Design review: a minibinder for a Clostridium iron-only hydrogenase system regulator

The target is an iron-only hydrogenase system regulator from Clostridium, possibly a single domain of the full protein.

Target sequence: MQTTIMAISIDSRNIHAPEVQTILTKYGCIIKTRLGLHEVQTETCSQVGLILLHICSDSSEIESLEKELTEVKGVNVKHMIL

The starting binder has 81 residues: SEEFLERVLTILIAKVLAAMLANGINSKEVEEFFKRELKKLMKKVEKIVEKRGGDYLLDEDWKEIMKELNKIIEEGKRRAN

The site is a largely hydrophobic face of the target's strands, including Ile5, Ala7, Leu52 and the stretch from Asn76 to Leu82. The binder covers it with its first two helices, and the loop between them meets target Lys78. All structures and binding effects described here are computed predictions, not measurements.

The first design makes the replacement A14S in helix 1, where the binder's Ala14 rests against target Leu52. Against the starting binder, predicted binding is far better. Ser14 keeps that contact, while binder Glu6 gains a hydrogen bond to target Thr3 and binder Leu9 reaches target Thr3 and Leu82. Helix 2 gives up some contact with target Met80 and Leu82. The binder may be settling into a slightly different position, though the contacts do not show why a hydroxyl would cause this. A14S becomes the current lead.

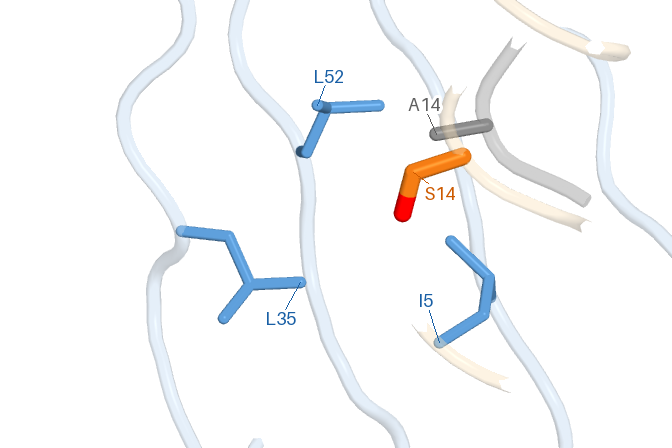
A14S near target Ile5, Leu35 and Leu52, with the old side chain gray, the new one orange and target residues blue. Each close-up shows one of several predicted models, with close polar atoms joined by dashes; only those that persist from model to model count as bonds in the text.

I25L alters the binder's loop, where the backbone of Ile25 hydrogen-bonds to target Lys78. With this replacement, binding is expected to fall sharply. Leu25 only grazes the lysine, and helix 1 loses its contacts with target Thr3. Since the lost loop bond comes from the backbone, isoleucine's branched shape probably helps by holding the loop in place.

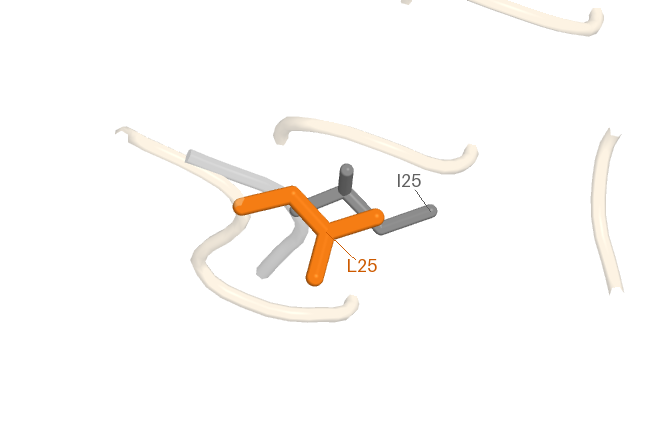
I25L, with no target residue near enough to be drawn.

L21E replaces a helix 1 leucine that lies against target Ala7, Asn76 and Lys78. According to the prediction, this variant binds far worse than the current lead. It cannot be placed on the target with confidence. A likely reason is that glutamate removes a well-fitting hydrophobic side chain and brings a charge that is costly to bury.

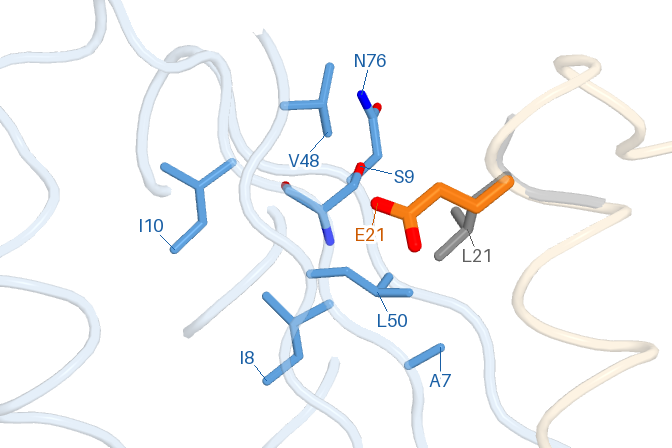
L21E laid onto the earlier design's pose, near target Ala7, Ser9, Leu50 and Asn76.

E6Y/A18L changes two helix 1 residues: Glu6, which hydrogen-bonds to target Thr3, and Ala18, which just brushes target Leu50. Relative to the current lead, the computed result is worse. Tyr6 trades the hydrogen bond for contact with target Met1, and Leu18 meets Leu50 more fully. Binder Leu9 and Thr10 come away from target Thr3 and Ile5, respectively. The added bulk may unseat this end of the helix, but either replacement could be responsible.

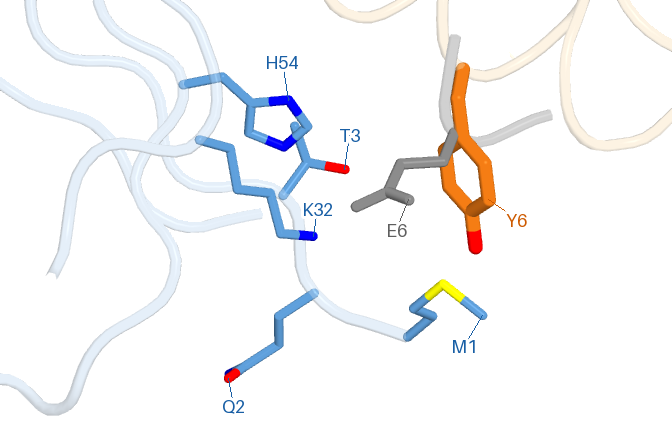
E6Y near target Met1, Gln2, Thr3, Lys32 and His54.

E2S shortens the binder's Glu2, which touches target Met1. If it is applied, predicted binding stays about level. Ser2 makes no lasting contact with the target, suggesting that this meeting of two chain ends is worth little. The current lead is kept.

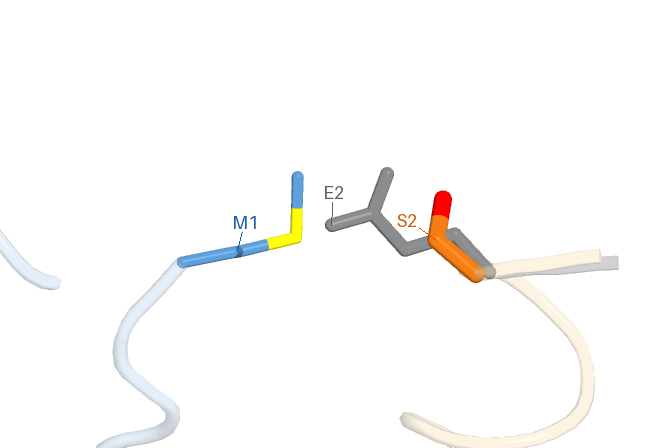
E2S beside target Met1.

L38N replaces a helix 2 leucine that sits against target Leu82. The prediction has this design binding far worse than the current lead. Asn38 makes only slight contact with target Met80. Binder Leu9 also loses target Thr3 and Leu82, and binder Glu6 exchanges its hydrogen bond for contact with Leu82. A polar amide seems a poor substitute in this hydrophobic cluster, which may support both helices.

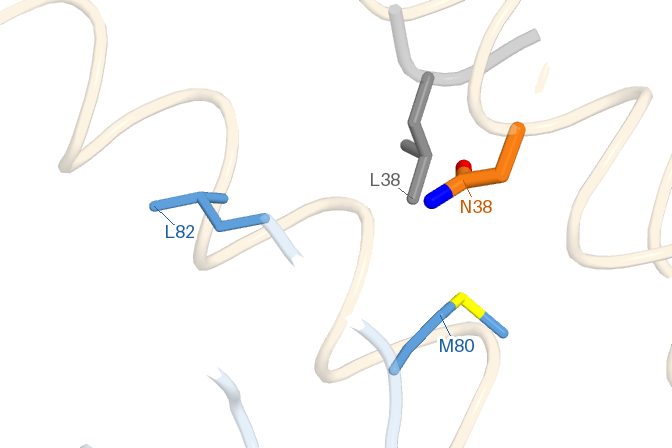
L38N beside target Met80 and Leu82.

A18I enlarges the binder's Ala18, which is just within reach of target Leu50. Compared with the current lead, modelled binding is about the same. Ile18 makes fuller contact with Leu50, while the bond from binder Glu6 to target Thr3 disappears. The two effects may cancel, or both may be minor. There is evidently room for a larger side chain here, but the replacement is not carried forward.

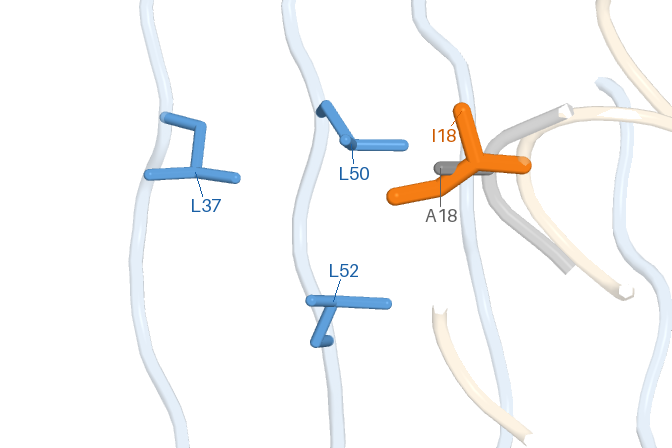
A18I near target Leu37, Leu50 and Leu52.

N26D changes the loop asparagine that hydrogen-bonds to target Lys78. With aspartate in its place, binding is predicted to go up. The hydrogen bond becomes a salt bridge, with no other contacts changing. Aspartate has nearly the same shape as asparagine, so it probably adds charge attraction without disturbing the loop. The current lead is now A14S/N26D.

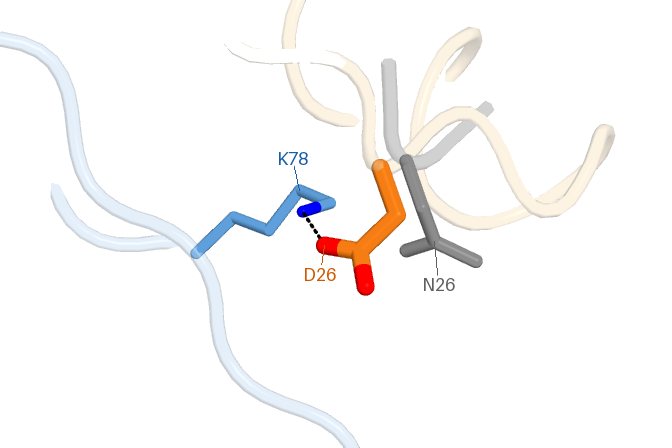
N26D beside target Lys78.

L21T/K39M replaces binder Leu21, which contacts target Ala7, Asn76 and Lys78, and binder Lys39, which lies against target Leu82. According to the prediction, the pair binds far worse than the current lead. No reliable arrangement of the complex emerges. Threonine is shorter and more polar than leucine, and the L21E result makes it the natural suspect, although a cost from K39M cannot be excluded.

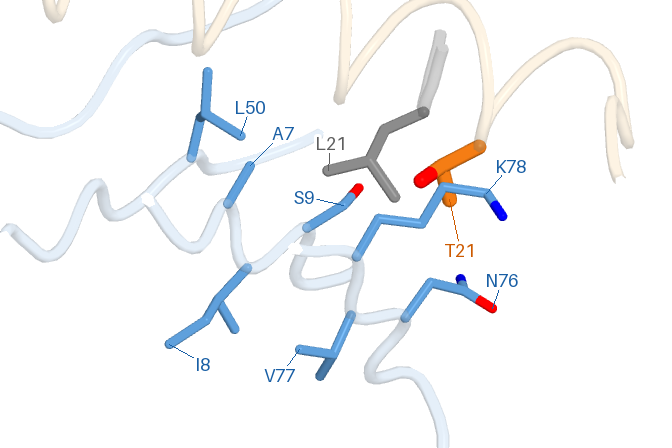
L21T near target Ala7, Ser9, Leu50, Asn76 and Lys78.

K35E reverses the charge of a helix 2 lysine that lies across target Met80 and Leu82. Against the current lead, the computed outcome is far worse. Glu35 still touches both residues, but helix 1 shifts: Glu6 moves from target Thr3 to His54, Leu9 loses target Leu82, and Leu17 loses target Met6. Charge may be the problem, since Leu82 ends the modelled target chain and its terminal carboxylate could favor lysine over glutamate. The contacts do not establish this.

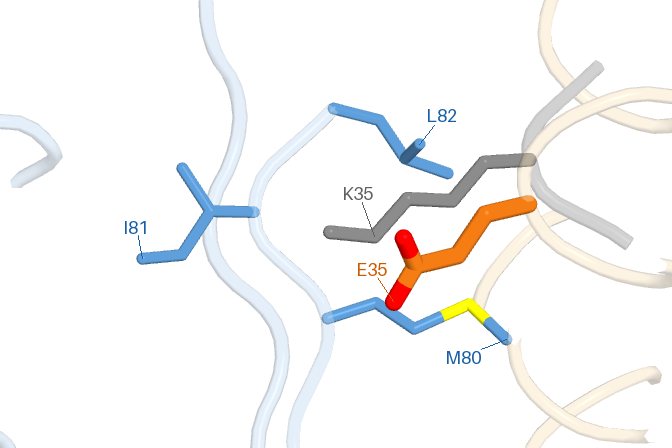
K35E beside target Met80, Ile81 and Leu82.

K39R replaces the binder lysine one turn further along, which touches target Leu82. If this replacement is made, binding is expected to stay roughly flat. Arg39 keeps the contact, and as another long, positive side chain it probably does the same job. The current lead retains lysine.

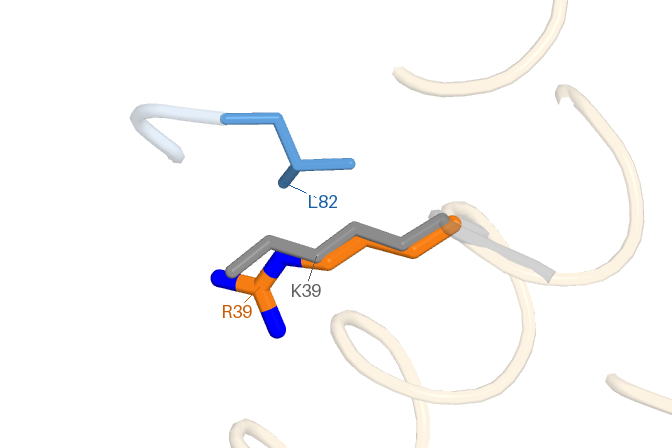
K39R beside target Leu82.

K35N returns to binder Lys35 and its contacts with target Met80 and Leu82. The model puts this variant's binding far below that of the current lead. Asn35 scarcely reaches Met80 and misses Leu82, and binder Leu38 slips from Leu82 to Met80. Asparagine is neutral, so repulsion alone cannot account for this position's sensitivity. Lysine's long hydrocarbon stem probably matters too.

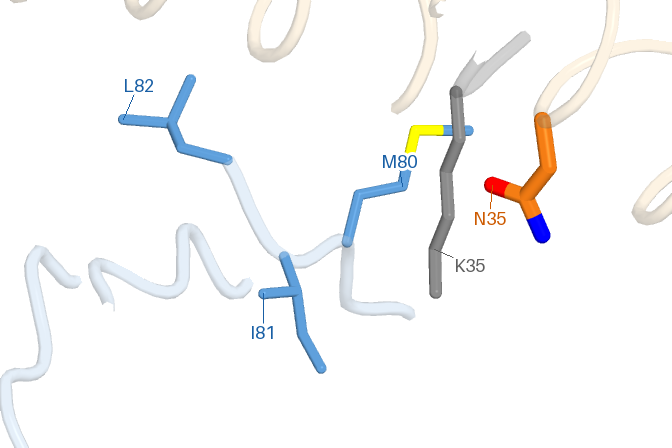
K35N beside target Met80, Ile81 and Leu82.

S14V/M20E changes binder Ser14, next to target Leu52, and binder Met20, which rests against target Lys78. Set beside the current lead, predicted binding is far worse. Val14 still touches Leu52, but Glu20 hardly meets Lys78 and forms no salt bridge. Binder Glu6 and Ile13 lose their hold on target Thr3. Valine may crowd a tight spot, or glutamate may lack methionine's useful nonpolar surface, and this design cannot separate the two.

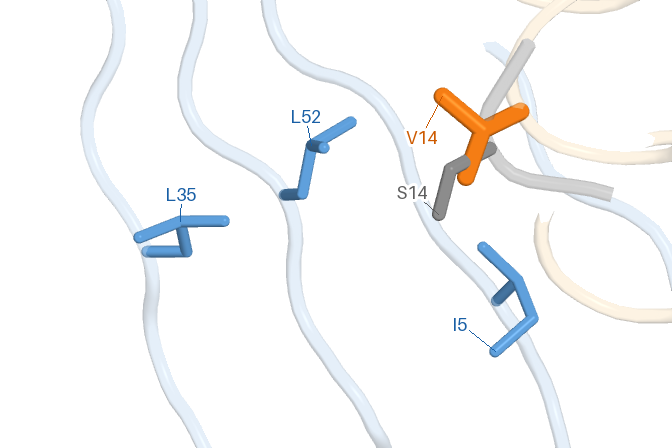
S14V near target Ile5, Leu35 and Leu52.

K35G removes the binder side chain that spans target Met80 and Leu82. Without it, binding is predicted to drop steeply. Gly35 has no persistent target contact, and helix 1 loses contacts with target Thr3 and Leu82. Glycine may also weaken helix 2. Taken together, the three replacements here suggest a need for length and perhaps positive charge, both of which lysine supplies.

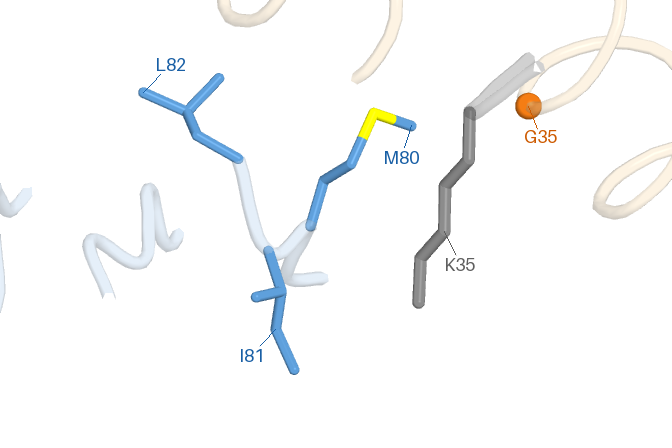
K35G beside target Met80, Ile81 and Leu82.

V16L enlarges a helix 1 valine that lightly touches target Met80. According to the prediction, it binds far worse than the current lead. Leu16 has no stable target contact, and the rest of the interface is unchanged. So small a difference does not explain the result, though leucine might fit poorly between the binder's own helices.

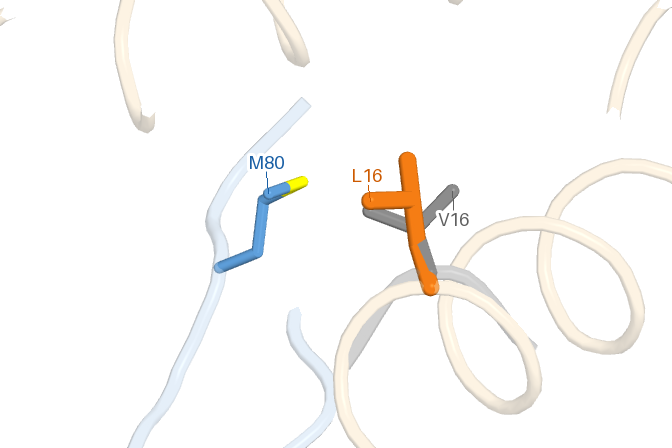
V16L near target Met80.

L17S/L21I changes two central binder leucines. Leu17 contacts target Ile5 through Ala7 and Lys78 through Met80, while Leu21 contacts target Ala7, Asn76 and Lys78. Relative to the current lead, the computed result is far worse. The binder no longer has a dependable position on the target. Serine probably leaves a hole in the middle of the interface, and isoleucine may be the wrong shape at position 21, but their separate costs are unknown.

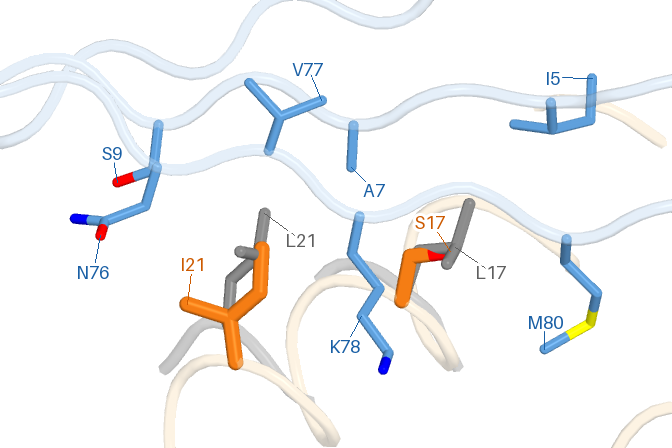
L17S/L21I near target Ile5, Ala7, Ser9, Asn76, Val77, Lys78 and Met80.

T10I/E31M replaces binder Thr10, which touches target Ile5, and binder Glu31, whose starting salt bridge to target Lys78 has by now faded to a slight contact. With both applied, predicted binding goes up. Ile10 keeps Ile5 and adds target His54, while Met31 settles against target Met80. Binder Val16 and Leu38 also engage Met80, and binder Asp26 lies more closely against Lys78 as binder Met20 leaves it. Both replacements put nonpolar side chains on a largely nonpolar surface, which plausibly explains the gain, though neither can be credited alone. Both join the current lead.

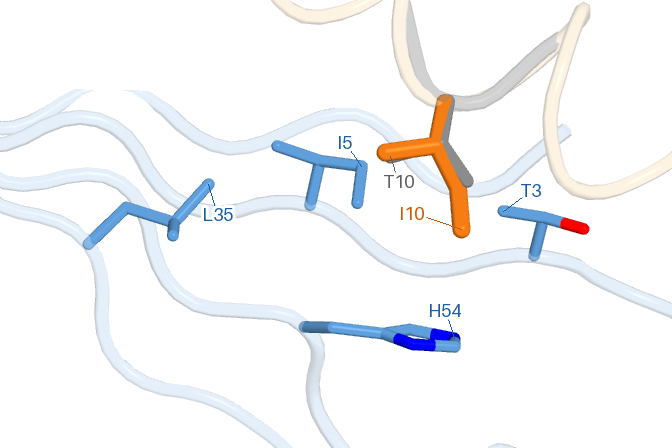
T10I near target Thr3, Ile5, Leu35 and His54.

A22Q lengthens a helix 1 alanine that has no regular contact with the target. The prediction shows binding about equal to that of the current lead. Gln22 finds no steady partner either and probably remains exposed to solvent, so it is not adopted.

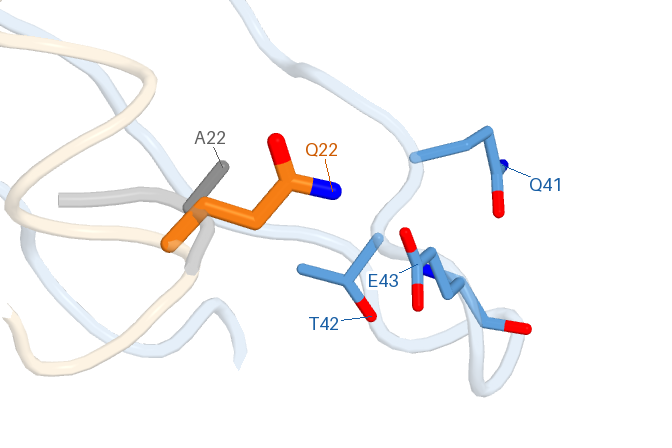
A22Q near target Gln41, Thr42 and Glu43.

The best design overall is A14S/N26D/T10I/E31M. It is predicted to bind far better than the starting binder, and its modelled interface is confident.

Final sequence: SEEFLERVLIILISKVLAAMLANGIDSKEVMEFFKRELKKLMKKVEKIVEKRGGDYLLDEDWKEIMKELNKIIEEGKRRAN

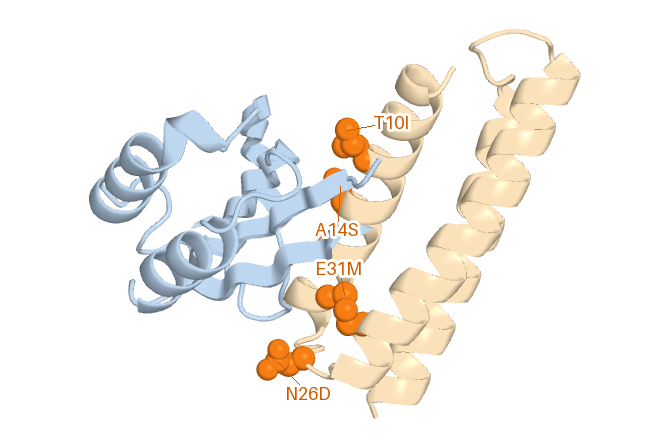
The final complex, with the target pale blue, the binder pale orange and side chains that differ from the start as orange spheres.

For this target, the predictions favor hydrophobic cover across the strands. Binder Ile13, Leu17 and Leu21 form its center, over target Ile5, Ala7 and Asn76 through Met80, and every design that changes Leu21 loses its defined placement. Target Met80 and Leu82 call for a nonpolar side chain at binder position 38 and a long, probably positive one at 35, while lysine and arginine serve equally at 39. Binder Ile10 and Met31, tested only together, extend this cover.

The favored polar choices are serine at binder position 14, beside target Leu52, and aspartate at 26, paired with target Lys78, with Ile25 kept next to it in the loop. Binder positions 2, 18 and 22 accept the single replacements tried but show no gain. The predictions argue against polar side chains at 21 and 38, short or acidic ones at 35, and leucine at 16 or 25, however conservative that exchange looks.